The target is the Expansin-like EG45 domain of Expansin-B6 from Arabidopsis thaliana.

Target sequence: GGACGFAVANPPLYGMVSAGGPSVFNNGIGCGTCFQILCNGHPACSRRPITVTITDECPGGPCASEPAHFDLSGKAMGALARPGQGDRLRSAGVLRVYYIRVECLYRRT

Starting nanobody, numbered sequentially: QVQLQESGGGLVQPGGSLRLSCAASGFTVSDYVMSWVRQAPGEGREWVSYIFPDDGYTYYADSVKGRFTIARDNVKNTLYLLMDSLKSDDTAVYYCARWSSTDTVGGGGNDEPVWGQGTQVTVSS

Computed backbone of the complex, before any changes:
């Protein structure tokens, strides 16, 4: 499981989750927060927003980059990309993403 | 320093039109994902429309697709929301927002999200 202790595969999350780097995870205060994510500038980007919940910490390496880093789940990465192209995004050297904190909306699950 | 100021809200009858403006200072609107967000009384925030940097690709929530148009004027550094065929369900405070950005490798700049103070749109007979 994740550092936040959530059941990430089950409702209401359905695997739409991400680890956050130190600024996003914020020593656990970021647990359960939601973000909309978009990518632009790569042909595999769907350019449609996805929503993820922070459920885990990614404390080192690329994740320690200031100011923010997201390590998206495989399902979330697939949703960020055009159908069938999630692996192309993962193999990109540099990917600019846009994000914004949102309220979590779970009631439809 | 970085600021967004919405205007153009008001009272309008169903079927009417409004144009909202969001004047930006301290940054260039065409460099960021910009969005319009609305919040009705007692409701959560609903992201209504987005416009992407550079080519200006647009995205709309299903609830407003075909009725609302997001646009930007790079000379005036202003974001717009053109609202047509307004319904009572469109009653809300409308905010413009600048999204944050980050690179996935090598660290990159991360600009904080910026919100305006909102402008009230009321659709009522």
């Amino acid at each position: 499981g994740g550092a936040c202790g959530f059941a990430v595969a089950n409702p209401p999350l359905y695997g739409m989750v991400s680890a956050g780097g130190p600024s996003v995870f914020n020593n656990g205060i970021g647990c359960g927060t939601c973000f909309q994510i978009l990518c632009n500038g790569h042909p595999a980007c769907s350019r449609r927003p996805i929503t993820v919940t922070i459920t885990d910490e990614c404390p080192g390496g690329p994740c320690a980059s200031e100011p923010a880093h997201f390590d998206l789940s495989g399902k979330a990465m697939g949703a960020l990309a055009r159908p069938g192209q999630g692996d192309r995004l993962r193999s990109a050297g540099v990917l600019r993403v846009y994000y914004i904190r949102v309220e979590c909306l779970y009631r439809r699950t | 320093q970085v600021q967004l100021q919405e205007s153009g809200g008001g009272l309008v009858q169903p079927g009417g039109s409004l144009r909202l403006s969001c004047a930006a200072s301290g940054f260039t609107v065409s460099d960021y994902v910009m969005s319009w967000v609305r919040q009705a009384p007692g409701e959560g925030r609903e992201w209504v429309s987005y416009i992407f940097p550079d080519d200006g690709y647009t995205y709309y929530a299903d609830s407003v697709k075909g009725r609302f148009t997001i646009a930007r004027d790079n000379v005036k550094n202003t974001l717009y929301l053109l609202m047509d065929s307004l319904k009572s369900d469109d009653t809300a405070v409308y905010y413009c927002a600048r999204w944050s950005s980050t690179d996935t490798v090598g660290g990159g700049g991360n600009d904080e999200p910026v919100w305006g103070q909102g402008t009230q749109v009321t659709v009522s007979s």

All structures and binding effects described here are computed predictions that experiments would have to confirm.

## Candidate 1: p.Asn110Tyr

Asn110, in the binder's CDR3 loop, rested against target Pro67. With tyrosine there, predicted affinity was essentially unchanged, and the starting design remained the running best. The ring only grazed target Pro67, Ala68 and Tyr99, so its extra surface probably went unused.

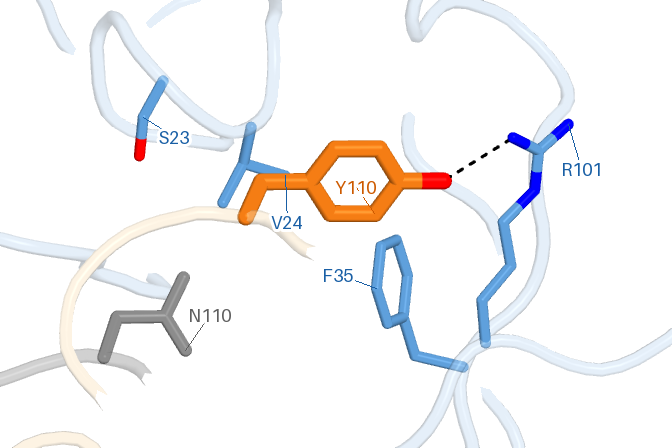
p.Asn110Tyr (old side chain gray, new orange), with the old binder laid onto the new pose and target Ser23, Val24, Phe35 and Arg101 in blue. Only one of the repeated predictions is pictured each time, with dashes for its possible hydrogen bonds; the text follows the consensus of the predictions, so the two can differ.

## Candidate 2: p.Asp103Gln

Asp103 in CDR3 touched target Val94 and formed a salt bridge with target Arg96. Glutamine decreased predicted affinity. The complex could not be modelled reliably, but a neutral amide would forfeit the charge pairing, a plausible cause.

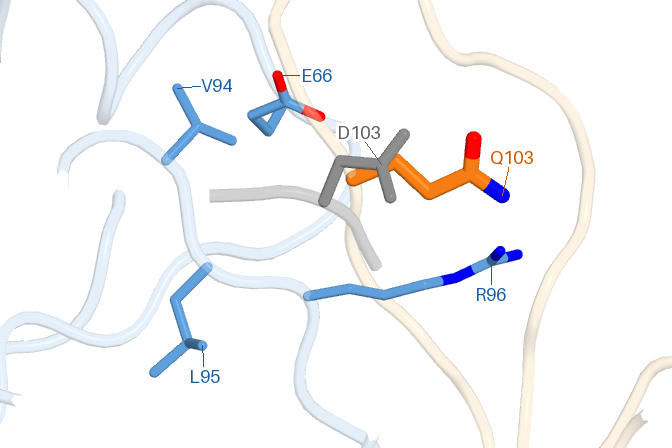
p.Asp103Gln with target Glu66, Val94, Leu95 and Arg96.

## Candidate 3: p.Val33Trp

Val33 in CDR1 lay against Leu38 and Tyr98, both on target strands. Predicted affinity decreased with tryptophan, and no dependable binding arrangement emerged. The bulky indole may not have fitted the space that valine occupied.

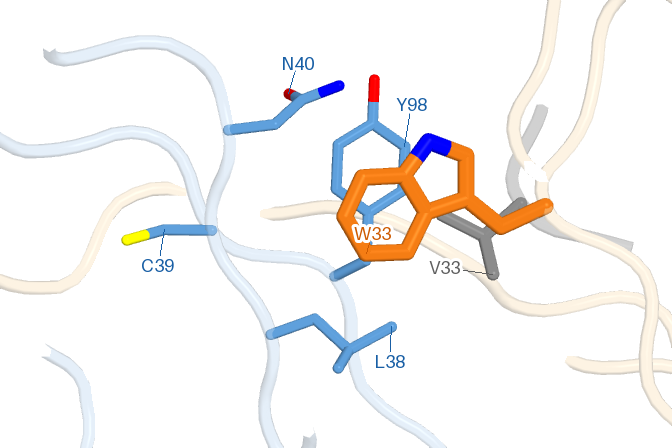
p.Val33Trp with target Leu38, Cys39, Asn40 and Tyr98.

## Candidate 4: p.Ser100Arg

Ser100 in CDR3 packed against target Tyr99, and their backbones were hydrogen-bonded. Arginine brought a decrease in predicted affinity and left the binder's placement uncertain. A long side chain may be hard to accommodate where the backbones approach so closely.

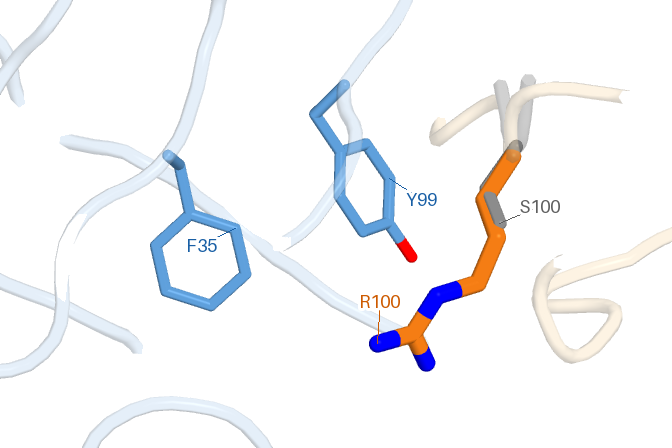
p.Ser100Arg with target Phe35 and Tyr99.

## Candidate 5: p.Tyr57Glu and p.Asp103Glu

Tyr57 in CDR2 leaned on target Arg47, while binder Asp103 paired with target Arg96. With glutamate at both positions, predicted affinity decreased. Acidic residues might be expected to suit these arginines, but there was no trustworthy model to explain the result, and neither mutation was tested alone.

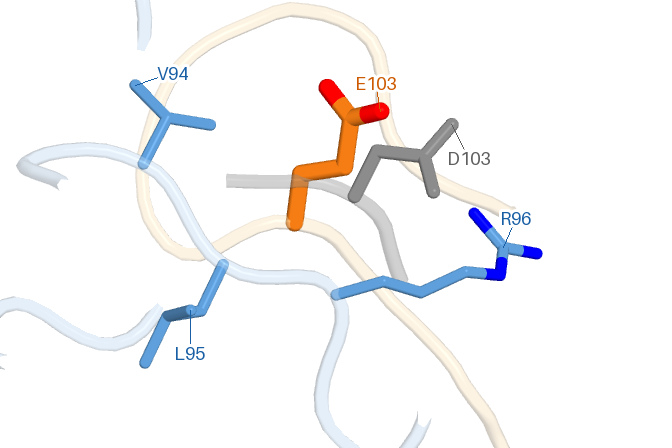
p.Asp103Glu with target Val94, Leu95 and Arg96.

## Candidate 6: p.Val33Arg

Arginine replaced the CDR1 valine that touched target Leu38 and Tyr98. Predicted affinity decreased. The new contacts could not be assigned with confidence, though a long, charged side chain seems a poor match for this largely nonpolar patch.

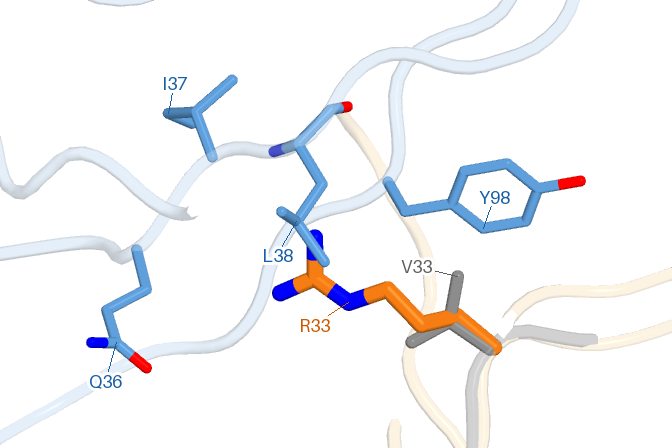
p.Val33Arg laid onto the earlier design's pose, with target Gln36, Ile37, Leu38 and Tyr98.

## Candidate 7: p.Val33Asn

The same valine, beside target Leu38 and Tyr98, became asparagine, which is similar in size but polar. This decreased predicted affinity and gave no reliable structure. Together, the substitutions suggested that binder position 33 needs to be both compact and nonpolar.

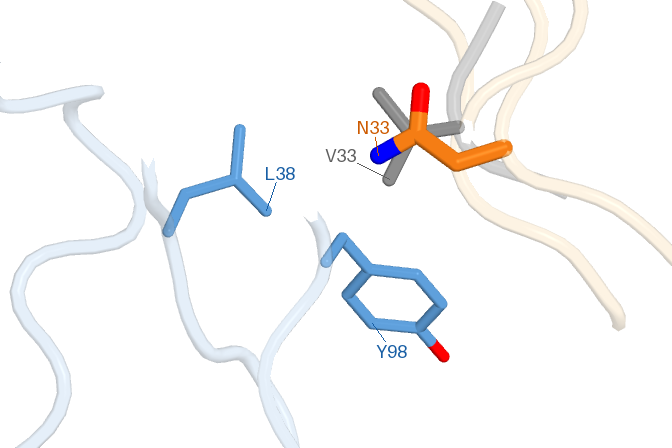
p.Val33Asn with target Leu38 and Tyr98.

## Candidate 8: p.Tyr32Gly and p.Ser100Arg

Tyr32 in CDR1 only brushed target Tyr98, and binder Ser100 bonded to the backbone of target Tyr99. The pair of mutations decreased predicted affinity, with no convincing binding geometry. Since p.Ser100Arg had done the same alone, the glycine's effect remained unknown.

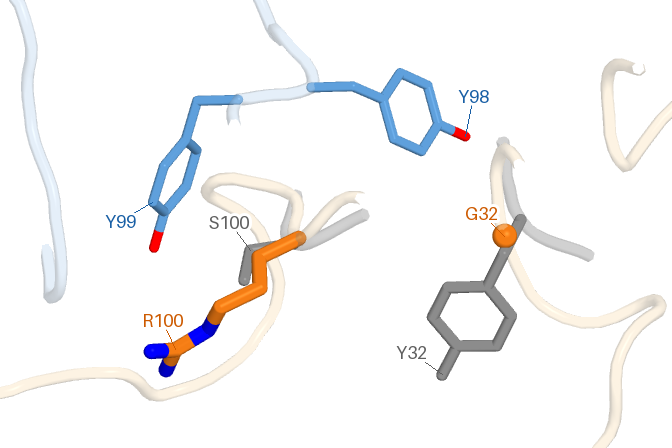
p.Ser100Arg and p.Tyr32Gly with target Tyr98 and Tyr99.

## Candidate 9: p.Thr102Ser

Thr102 in CDR3 packed against target Ala68 and Tyr99. Its hydroxyl bonded to the Ala68 backbone, and its own backbone to that of target Val97. Serine increased predicted affinity, making this the running best.

Ser102 kept the backbone pairing, settled against target Val97 and turned its hydroxyl toward that residue's backbone. Removing threonine's methyl group may have let the loop sit more comfortably, even though binder Thr104 lost its hydrogen bonds to target Leu95.

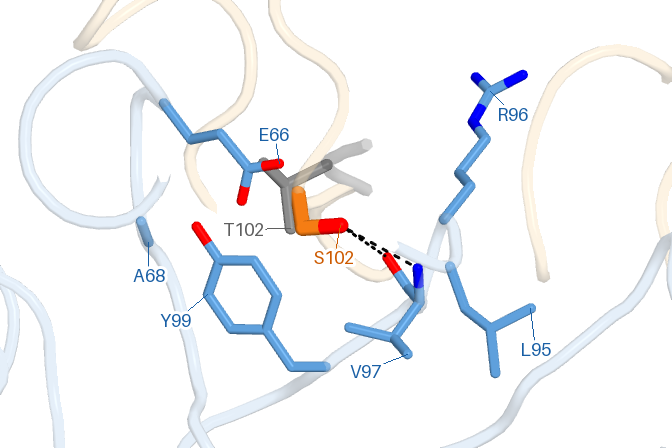
p.Thr102Ser with target Glu66, Ala68, Val97 and Tyr99.

## Candidate 10: p.Phe52His and p.Thr104Arg

Phe52 in CDR2 contacted target Leu38, Asn40 and Arg47, while Thr104 in CDR3 now only skimmed target Glu66 and Pro67. Predicted affinity increased, and both mutations joined Ser102 in the running best.

His52 hydrogen-bonded to target Asn40 and packed against it and Tyr98, whereas Arg104 scarcely reached target Pro67 and Ala68. A polar ring plausibly suits the asparagine's amide, but neither mutation could be credited separately.

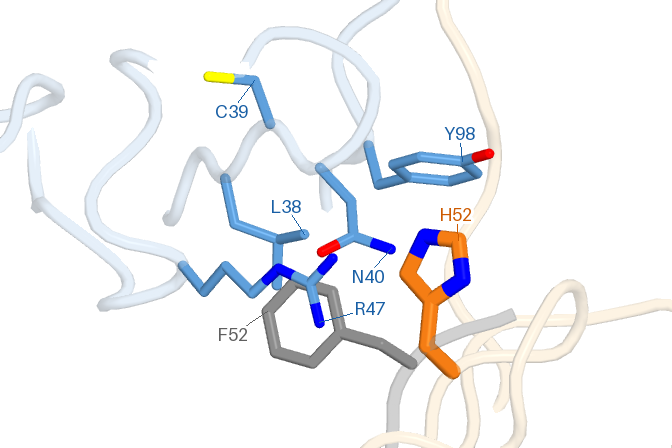
p.Phe52His with target Leu38, Asn40, Arg47 and Tyr98.

## Candidate 11: p.Tyr50Phe

Tyr50 in CDR2 touched target Leu38, Arg47 and Pro49 and hydrogen-bonded to the Arg47 backbone. Removing its hydroxyl decreased predicted affinity. Phe50 retained only target Pro49. Although binder His52 picked up a bond to the Arg47 backbone, this apparently did not make up for the hydroxyl.

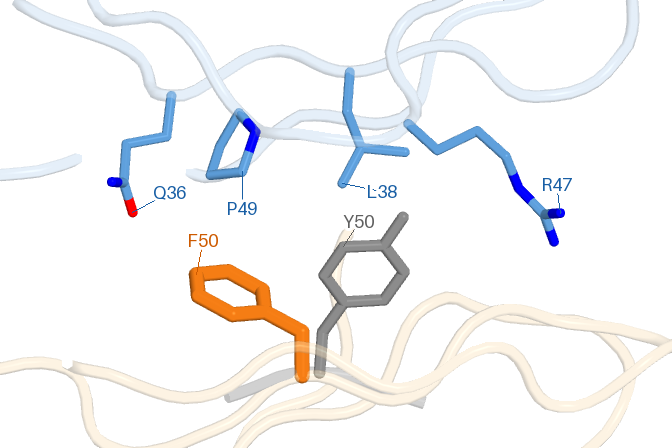
p.Tyr50Phe with target Gln36, Leu38, Arg47 and Pro49.

## Candidate 12: p.Ser102Ala

In the running best, the Ser102 hydroxyl bonded to target Glu66 and the Val97 backbone, while its main chain paired with target Ala68 and Val97. Alanine caused a large decrease in predicted affinity. Only the main-chain bond to Val97 survived, suggesting that the hydroxyl helped anchor CDR3 between these target loops.

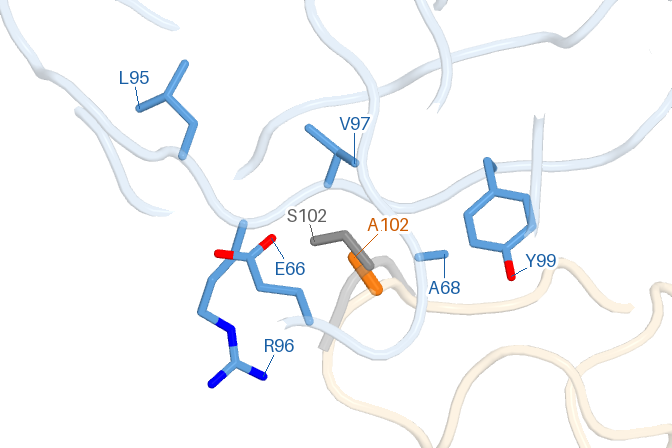
p.Ser102Ala with target Glu66, Ala68, Val97 and Tyr99.

## Candidate 13: p.Trp99Leu and p.Ser100Gly

Trp99 in CDR3 spanned target Gln36, Leu38, Pro49, Tyr98, Tyr99 and Ile100. Its neighbor Ser100 bonded to target Tyr99 through both backbone and side chain. Predicted affinity decreased when both were replaced.

The binder shifted: Leu99 reached only target Tyr98, Tyr99 and Ile100, and Gly100 kept just the backbone bond. Leucine was possibly too small to bridge the strands, although this candidate alone could not separate the mutations.

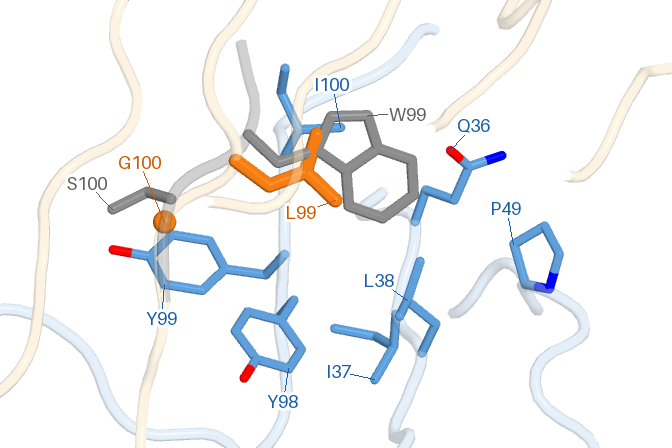
p.Trp99Leu and p.Ser100Gly with target Gln36, Leu38, Pro49, Tyr98, Tyr99 and Ile100.

## Candidate 14: p.Arg104Ile and p.Pro113Phe

In CDR3, Arg104 lightly touched target Pro67 and Ala68, and Pro113 sat against target Tyr99 and Ile100. The combination decreased predicted affinity.

Ile104 gained nonpolar contacts with target Leu72, Met77 and Val97, plus a backbone bond to Leu95. However, Phe113 lost target Ile100, and binder Ser102 lost target Glu66. These disturbances may have outweighed the new packing.

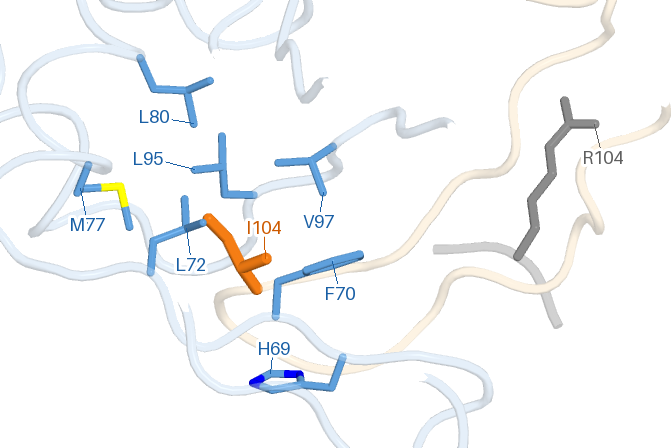
p.Arg104Ile, with the old binder laid onto the new pose, and target Leu72, Met77, Leu95 and Val97.

## Candidate 15: p.Asp103Gly

Binder Asp103 both packed against target Arg96 and formed a salt bridge with it. Predicted affinity decreased sharply with glycine, which hardly met the arginine. Binder Ser102 also lost its bonds to target Glu66 and Ala68, so aspartate probably supported the loop's shape as well as supplying charge.

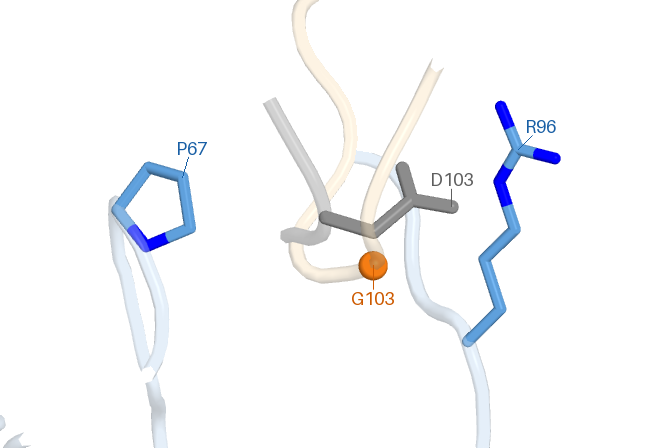
p.Asp103Gly with target Pro67 and Arg96.

## Candidate 16: p.Ser102Thr and p.Arg104Ser

Binder Ser102 linked target Glu66, Ala68 and Val97, while binder Arg104 lay at the fringe of target Pro67 and Ala68. A large decrease in predicted affinity followed their replacement.

Thr102 resumed its original contacts, and Ser104 bonded to the backbone of target Leu95. The result fitted the preference for serine in candidate 9, though p.Arg104Ser may also have contributed.

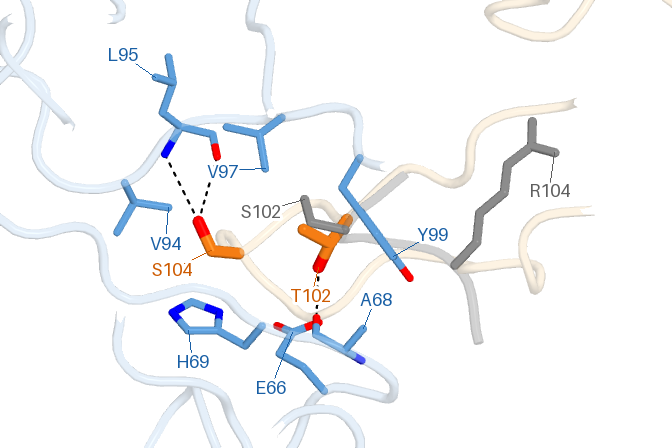
p.Ser102Thr and p.Arg104Ser with target Glu66, Ala68, Leu95, Val97 and Tyr99.

## Candidate 17: p.Pro113Leu

Leucine replaced the CDR3 proline that rested on target Tyr99 and Ile100. Predicted affinity decreased. Leu113 touched only Ile100, and binder His52 lost its bond to target Asn40. As with phenylalanine, part of proline's footprint disappeared, hinting that its compact, rigid ring positioned the end of the loop.

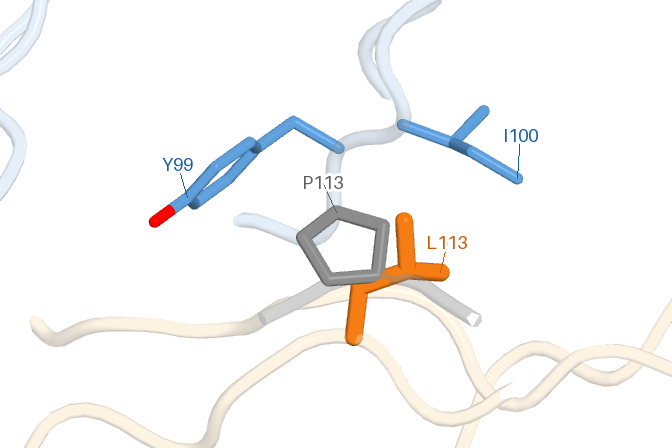
p.Pro113Leu with target Tyr99 and Ile100.

## Candidate 18: p.Tyr57Phe and p.Asp103Gly

Binder Tyr57 lay against target Arg47, and binder Asp103 paired with target Arg96. Together, the mutations decreased predicted affinity greatly. Phe57 preserved its packing, but Gly103 merely grazed target Pro67. Losing aspartate was the likelier cause, since p.Asp103Gly alone had produced a large decrease.

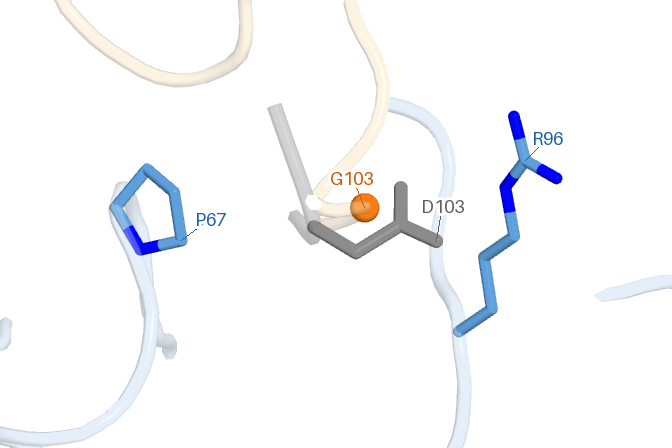
p.Asp103Gly with target Pro67 and Arg96.

## Candidate 19: p.Ser100Gly

Binder Ser100, which packed against and hydrogen-bonded to target Tyr99, became glycine, this time with binder Trp99 intact. Predicted affinity increased, and the candidate became the running best.

Gly100 kept the backbone bond. Elsewhere, framework Trp47 gained contact with target Ile100 and Val102, and binder His52 with target Leu38, although binder Tyr50 lost target Arg47. Removing the side chain may have eased a tight fit, consistent with the arginine result. It also implicated p.Trp99Leu in the decrease for candidate 13.

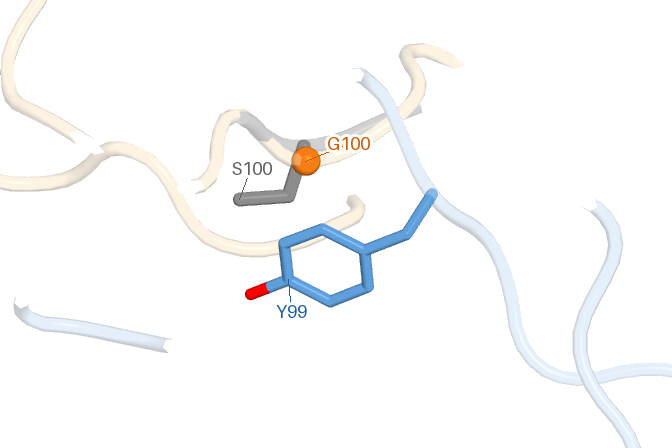
p.Ser100Gly with target Tyr99.

## What the predictions favor

Candidate 19 was the overall best, carrying p.Phe52His, p.Ser100Gly, p.Thr102Ser and p.Thr104Arg. Its predicted affinity was far higher than the starting design's, and its interface was modelled with moderate confidence.

Final sequence: QVQLQESGGGLVQPGGSLRLSCAASGFTVSDYVMSWVRQAPGEGREWVSYIHPDDGYTYYADSVKGRFTIARDNVKNTLYLLMDSLKSDDTAVYYCARWGSSDRVGGGGNDEPVWGQGTQVTVSS

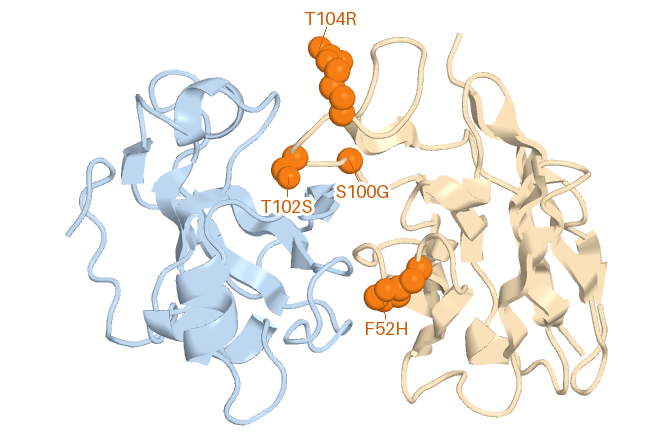
The final complex, with the target pale blue, the binder pale orange and side chains that differ from the start as orange spheres.

The predictions favor a CDR3 that pairs its backbone with target Val97 and Tyr99. In the binder, that means a broad aromatic residue at 99, glycine at 100, serine's unbranched hydroxyl side chain at 102, aspartate at 103 facing target Arg96, and proline at 113. Around this core, they favor compact, nonpolar Val33 against target Leu38 and Tyr98, along with binder Tyr50 with its hydroxyl intact. Binder His52, which bonded to target Asn40, and Arg104 were favored as a pair.

The changes to avoid in the binder are bulk or polarity at 33, a long side chain at 100, a smaller one at 99 and larger ones at 113. Among single mutations, the heaviest predicted penalties came from removing the hydroxyl at 102 or the acidic side chain at 103.